A helical minibinder for an ADF-H domain

The target is a vertebrate protein containing an ADF-H (actin-depolymerizing factor homology) domain.

Target sequence: MSTLNVSSDFFSEGVIKVFNDMKKCKKAVLFCLSEDKKNIILEEGKEILVGDVGQTVDDPYTTFVKMLPDKDCRYALYDATYETKESKEEDLVFIFWAPESAPLKSKMIYASSKDAFKKKPTGIKHELQANCYEEIKDRCTLAEKLGGSAVISLEGKPL

Starting binder, 87 residues: ERFRRLRDLNEAGREVLRVMREFLDLLFRQHGDLFRRFRDRGSFEDVAQELTVDAYERSGGDFDAFLDLFAEKVERFLRRLRRFFRR

A model of the two together, with the target as the first chain:
Amino acid sequence: MSTLNVSSDFFSEGVIKVFNDMKKCKKAVLFCLSEDKKNIILEEGKEILVGDVGQTVDDPYTTFVKMLPDKDCRYALYDATYETKESKEEDLVFIFWAPESAPLKSKMIYASSKDAFKKKPTGIKHELQANCYEEIKDRCTLAEKLGGSAVISLEGKPL
Amino acid sequence: ERFRRLRDLNEAGREVLRVMREFLDLLFRQHGDLFRRFRDRGSFEDVAQELTVDAYERSGGDFDAFLDLFAEKVERFLRRLRRFFRR
Repeated sequence: MSTLNVSSDFFSEGVIKVFNDMKKCKKAVLFCLSEDKKNIILEEGKEILVGDVGQTVDDPYTTFVKMLPDKDCRYALYDATYETKESKEEDLVFIFWAPESAPLKSKMIYASSKDAFKKKPTGIKHELQANCYEEIKDRCTLAEKLGGSAVISLEGKPL
Repeated sequence: ERFRRLRDLNEAGREVLRVMREFLDLLFRQHGDLFRRFRDRGSFEDVAQELTVDAYERSGGDFDAFLDLFAEKVERFLRRLRRFFRR
């Protein structure tokens, strides 16, 4: 027994491409474990496009929260639009969704892969871990990470 | 002692210990009430380290086998704790 590959599972080529595209056209994306649990991959069908906001997606934050499964972990990249008294801001947020009902093996893999995942994308400004829907549904939870009490709105909704 | 030997191993041993620590941090955030009932987080960390060493040694160098073994050991430990404290 000479080597264990505990956190260096190869990220799929698609994950890197999605991150590069995130800056231009995506409001939110989810990532999950591949079926063999060796890779973090884009979760197909789990995205919000910038062009959809105000068209088919009325409230992108509520829509994003609804995409999160109650019994497994996910990573997400969310492009948060928020206001302070001084300015309107747009920052990329890394979200680790780790619900209490997720399998322990899943929690271990996601928890141990998190730092490696975060290092690949450039431009992540904030990080949030959420363990239950009550926590992440509350916009104040994310607002605290974005700028604390200085944040007065998230996605056009007053806090 | 066994934990110190794992920590002194090559890069693979250090990665296994990192996995344990990251997972323990998550568990503490999710189950802080269990830690408070112990009144000694250090004792919980010692148990987790022993479970990690046992799973690592039995994995035969296969990371997926390590994860399966460690998850099984942790789940049994948590079930025993819950019975003991009658949540």

The site centres on a target helix carrying L104, K105, K107, M108, I109, A111, S112 and D115. On one side lies the N-terminal stretch from S2 to S7. On the other are strand residues F96 and Q129, with loop residues A98 to E100 and N131. The binder meets this surface mainly through its helices 2 and 4.

All structures here are model-generated, and their effects on binding are computed, not measured. Each candidate is made from, and compared with, the best design so far, called the incumbent. Edits always refer to the binder.

1. What happens when L27V shortens a side chain in helix 2? Computed binding goes down sharply, and the binder can no longer be placed with confidence. L27 only grazes target L104, so that contact hardly explains the drop. Valine is less suited to helices than leucine and may support the binder's fold less well.

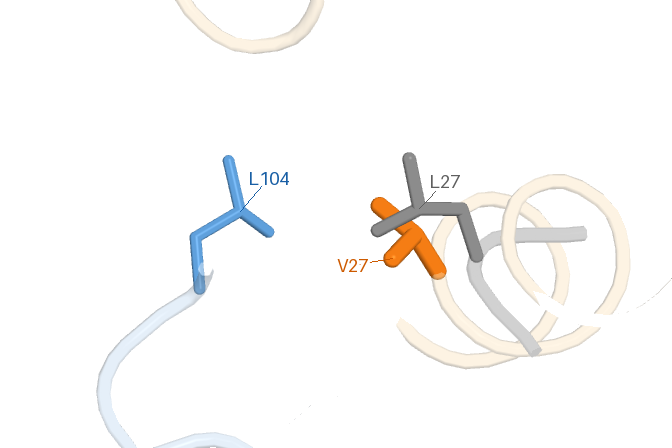
L27V near target L104, with the old side chain in gray, the new one in orange and target residues in blue. In every panel, a dashed line is a polar contact in that particular model; the text counts only contacts that most of the models share.

2. How does A12E, earlier in helix 2, compare? The modelled interaction is about as strong as before. A12 rests against target T3, whereas the glutamate finds no lasting partner, and binder F63 picks up the contact with T3. This edge of the interface seems able to rearrange, and the incumbent stays.

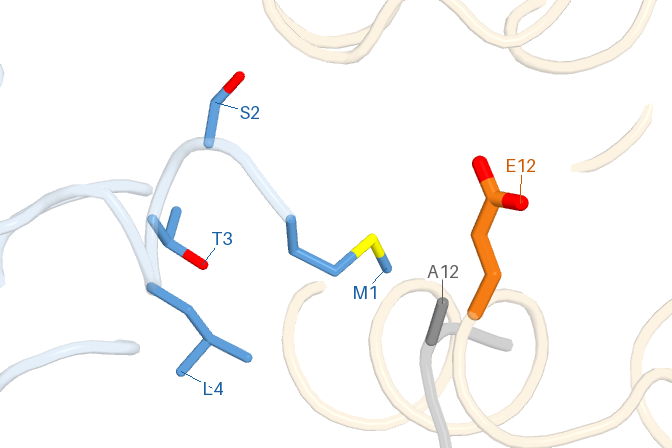
A12E beside target M1, S2, T3 and L4.

3. Does Y56L in helix 3 make a difference? It is expected to reduce affinity. The tyrosine lies against target L4, but the leucine makes no consistent contact, and binder L67 also loses touch with target I109. The longer aromatic side chain probably reaches the target's N-terminal stretch more easily, and it is retained.

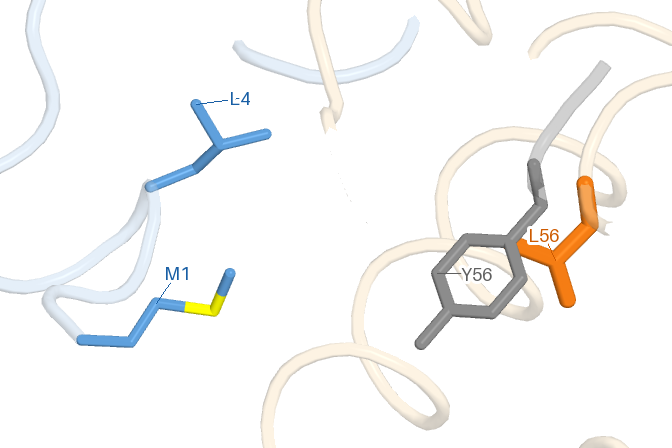
Y56L with target M1 and L4.

4. What comes of pairing E57Q in helix 3 with G61I in the following loop? The modelled interaction gets weaker, with no reliable placement of the binder. E57 has no regular target partner, and G61 only brushes target M1 and L4. The loop may need glycine's backbone freedom, but the two edits cannot be judged separately.

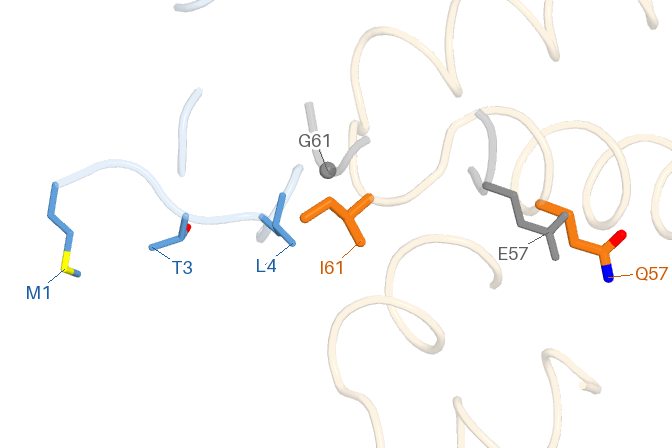
G61I and E57Q near target M1, T3 and L4.

5. And E75D, which shortens an acidic side chain in helix 4? Computed binding goes up, making this candidate the incumbent. Aspartate touches target L104 just as glutamate does, while over in helix 2, binder L26 gains contact with target F96 and A111. A small shift in how the binder sits may fit that leucine more snugly into a nonpolar patch.

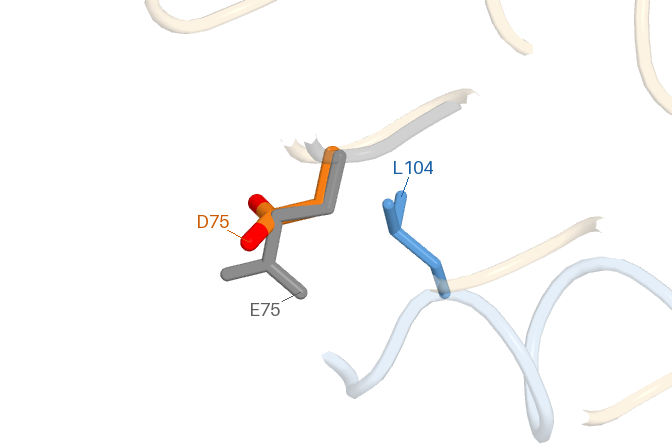
E75D next to target L104.

6. How do F23I in helix 2 and F63M in helix 4 fare together? The modelled interaction gets much weaker, and the binding geometry becomes uncertain. In the incumbent, F23 covers target L104, K107 and M108, while F63 has no stable contact. Losing a broad ring at the centre of the site is the likelier cause, although this pair does not isolate it.

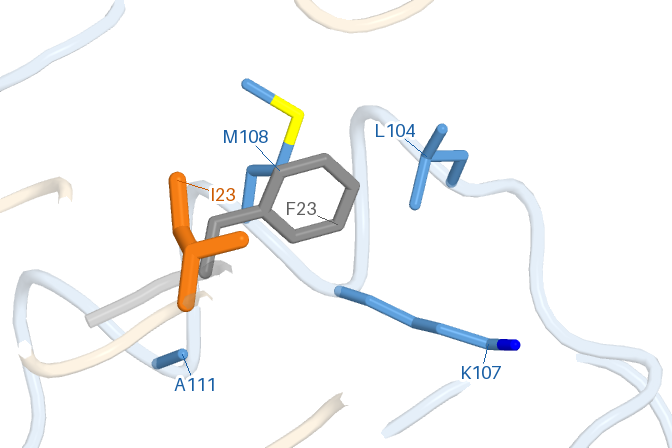
F23I facing target L104, K107, M108 and A111.

7. What does L24Q do in helix 2? A large loss of affinity is predicted, with no dependable model of the complex. L24 makes no sustained contact with the target, so the interface offers no explanation. The leucine may belong to the binder's hydrophobic core, where a polar amide would be costly.

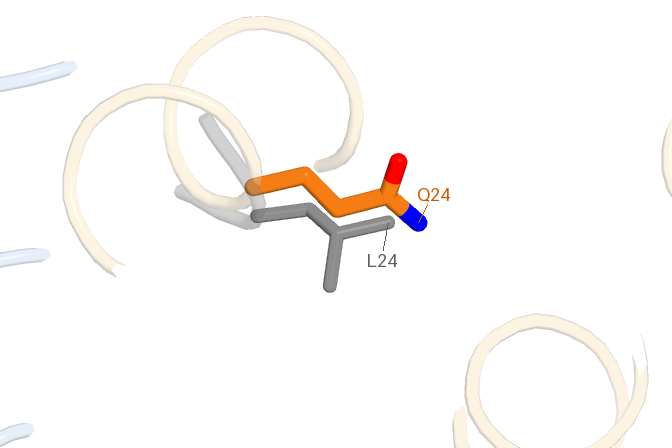
L24Q, with no target residue close enough to be drawn.

8. Where does L26V in helix 2 lead, combined with L67F and L78I in helix 4? Computed binding falls steeply, and the binder's position is left in doubt. L26 nestles among target F96, A98, K107 and A111, L67 lies against K105, M108 and I109, and L78 has no regular target contact. Valine may underfill the first patch, or phenylalanine may sit differently on the second, but no single edit can be blamed.

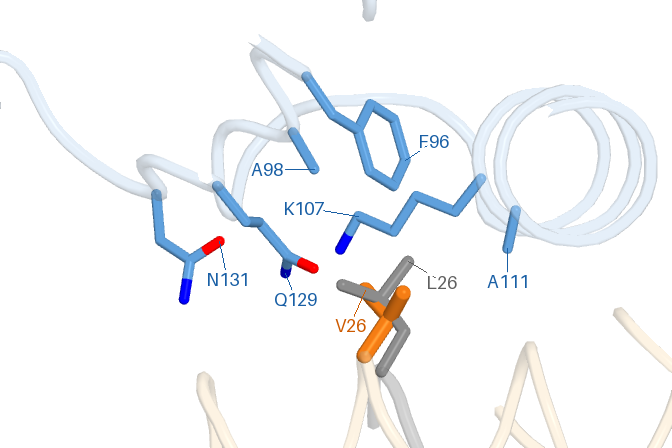
L26V among target F96, A98, K107, A111, Q129 and N131.

9. What about R29D and R39N in helix 2, with K73L in helix 4? The modelled interaction gets stronger, and all three edits join E75D in the incumbent. R29 leans on target Q129 and hydrogen-bonds to it, whereas D29 hydrogen-bonds to both Q129 and N131. Elsewhere, binder R18 settles against target S112, and binder Q30 loses its close packing with K107. A short oxygen-bearing side chain plausibly suits the target's amides. Positions 39 and 73 have no steady target partners before or after, but they could contribute through the fold.

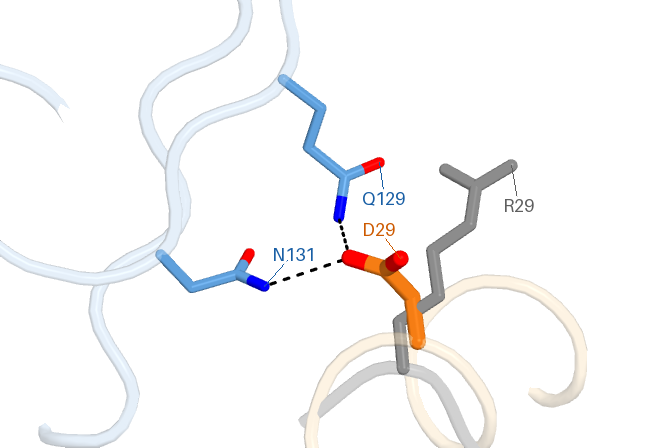
R29D with target Q129 and N131.

10. Does the extra carbon of V19I in helix 2 matter? Computed binding is essentially unchanged, so valine stays. V19 touches target M108 and S112, while I19 keeps only S112 in this model. Binder Y56 gains contact with target L4, and binder V74 loses L104. These small exchanges may cancel out.

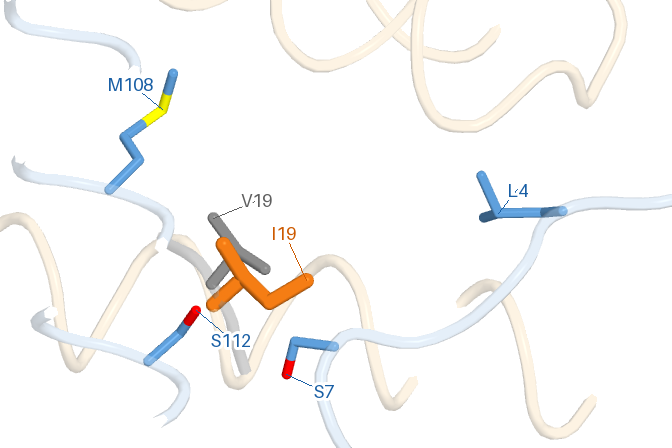
V19I near target L4, S7, M108 and S112.

11. How does the binder respond to E22W in helix 2 plus D64E in helix 4? This pair is expected to reduce affinity greatly, and it yields no trustworthy binding arrangement. E22 lies against target A111 and S112, close to the like charge of D115, and D64 forms a salt bridge with K105. Tryptophan removes the potential repulsion but may fit poorly there, and glutamate could alter the salt bridge's geometry. Either edit might be responsible.

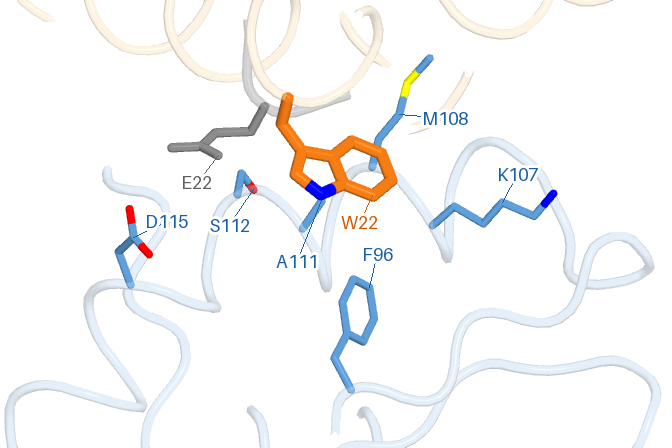
E22W with target F96, K107, M108, A111, S112 and D115.

12. What follows from E22T with L26Y, one turn apart in helix 2? Again the modelled interaction is far weaker and the placement unreliable. Threonine replaces the glutamate beside target A111 and S112, and tyrosine replaces the leucine that meets F96, A98, K107 and A111. Both smaller and larger residues at 26 have now appeared in poorly rated candidates, hinting at a fit specific to leucine, though other edits were present each time.

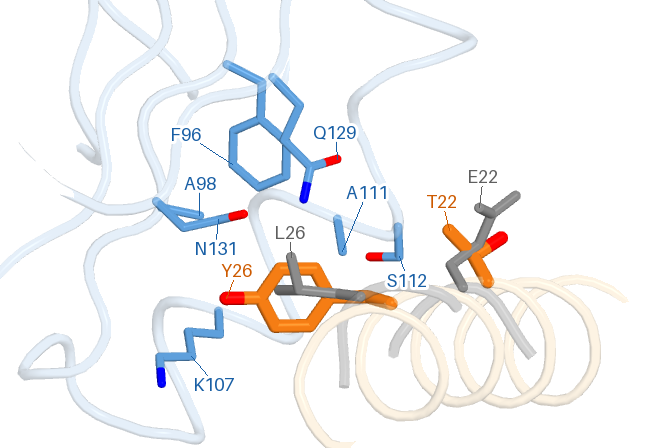
L26Y and E22T with target F96, A98, K107, A111, S112, Q129 and N131.

13. What is the effect of E11D and D29S in helix 2, alongside L67Y in helix 4? Predicted affinity holds about level, and the incumbent remains. Position 11 has no lasting target contact either way. S29 keeps the hydrogen bonds to target Q129 and N131 and adds one involving backbone with N131, so a negative charge seems unnecessary here. Y67 retains target M108 and I109 and hydrogen-bonds to S112, but gives up leucine's contacts with L4 and K105. Binder Q30 regains its packing with K107, while the D64 salt bridge to K105 and the V74 contact with L104 disappear. Gains may offset losses, and position 67 evidently has room for a ring.

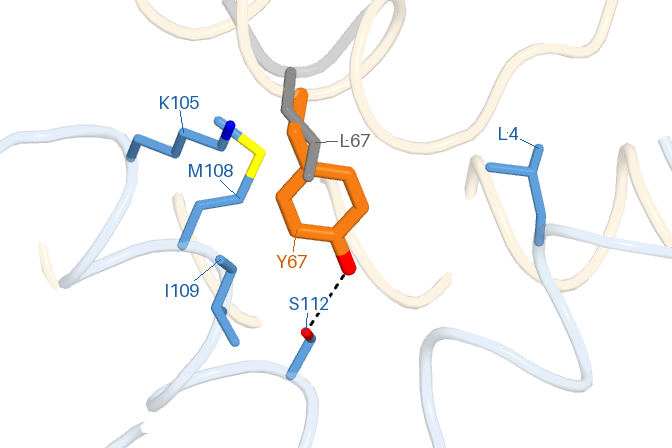
L67Y with target L4, K105, M108, I109 and S112.

14. How do R18H and D40R, both in helix 2, turn out? They are expected to enhance affinity, and both enter the incumbent. Like the arginine it replaces, H18 rests on target S112 and hydrogen-bonds to its backbone. Position 40 has no consistent target contact with either residue. The contacts therefore do not explain the gain, and neither edit can take sole credit.

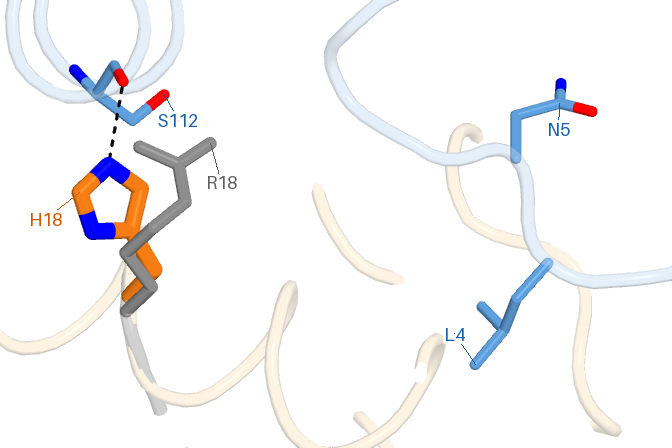
R18H near target L4, N5 and S112.

15. What happens when V19I in helix 2 is combined with F63M in helix 4? Computed binding stays about the same, so neither is kept. This time I19 touches both target M108 and S112, as valine does. F63 lies against target L4, whereas M63 meets S2 and T3 and forms a backbone-to-backbone hydrogen bond with S2. Tolerance of methionine here points further toward F23I as the trouble in candidate 6, although the surrounding sequence differs.

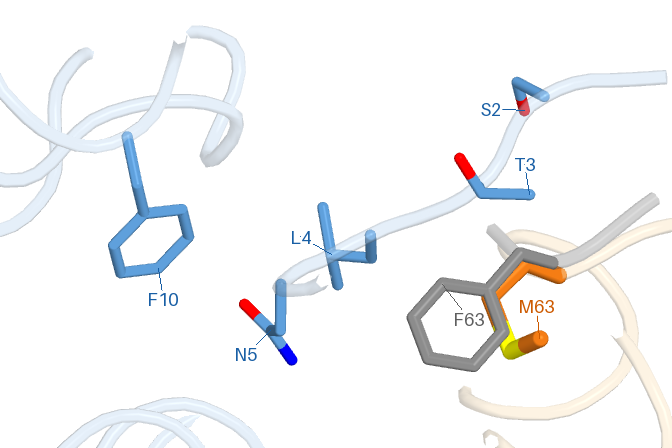
F63M beside target S2, T3, L4, N5 and F10.

The best design overall is candidate 14, which carries R18H, R29D, R39N, D40R, K73L and E75D. Its predicted binding is far stronger than that of the starting binder, and its interface is modelled with confidence.

Final sequence: ERFRRLRDLNEAGREVLHVMREFLDLLFDQHGDLFRRFNRRGSFEDVAQELTVDAYERSGGDFDAFLDLFAELVDRFLRRLRRFFRR

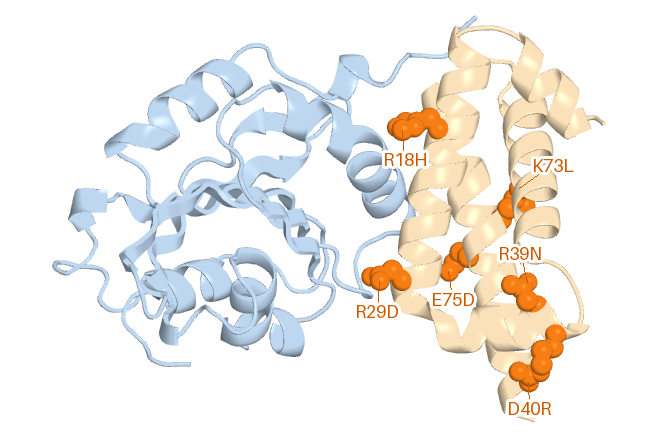
The whole final complex, with the target in pale blue, the binder in pale orange and side chains that differ from the start as orange spheres.

For this target, the predictions favor a hydrophobic centre laid across the helix bearing L104 and M108. Binder F23 supplies an aromatic ring, L26 fills the patch by target F96 and A111, and L67, F70 and A71 cover the stretch from L104 to I109. Position 19 accepts valine or isoleucine, and position 63 appears to accept phenylalanine or methionine.

Around that centre, the favored design uses polar partners. Binder position 29 suits a short hydrogen-bonding residue facing target Q129 and N131, Q30 bonds to K107, N131 and the backbone of A98, and H18 bonds to the backbone of S112. Binder D64 and D68 pair with target K105, and aspartate is preferred over glutamate at 75.

The predictions argue against shortening L27 to valine, replacing L24 with a polar residue such as glutamine, or trading Y56 for leucine. With less certainty, because these edits came in groups, they also discourage changing F23, L26 or G61. Even E22, despite the like charge of nearby target D115, is replaced only in candidates with much weaker computed binding.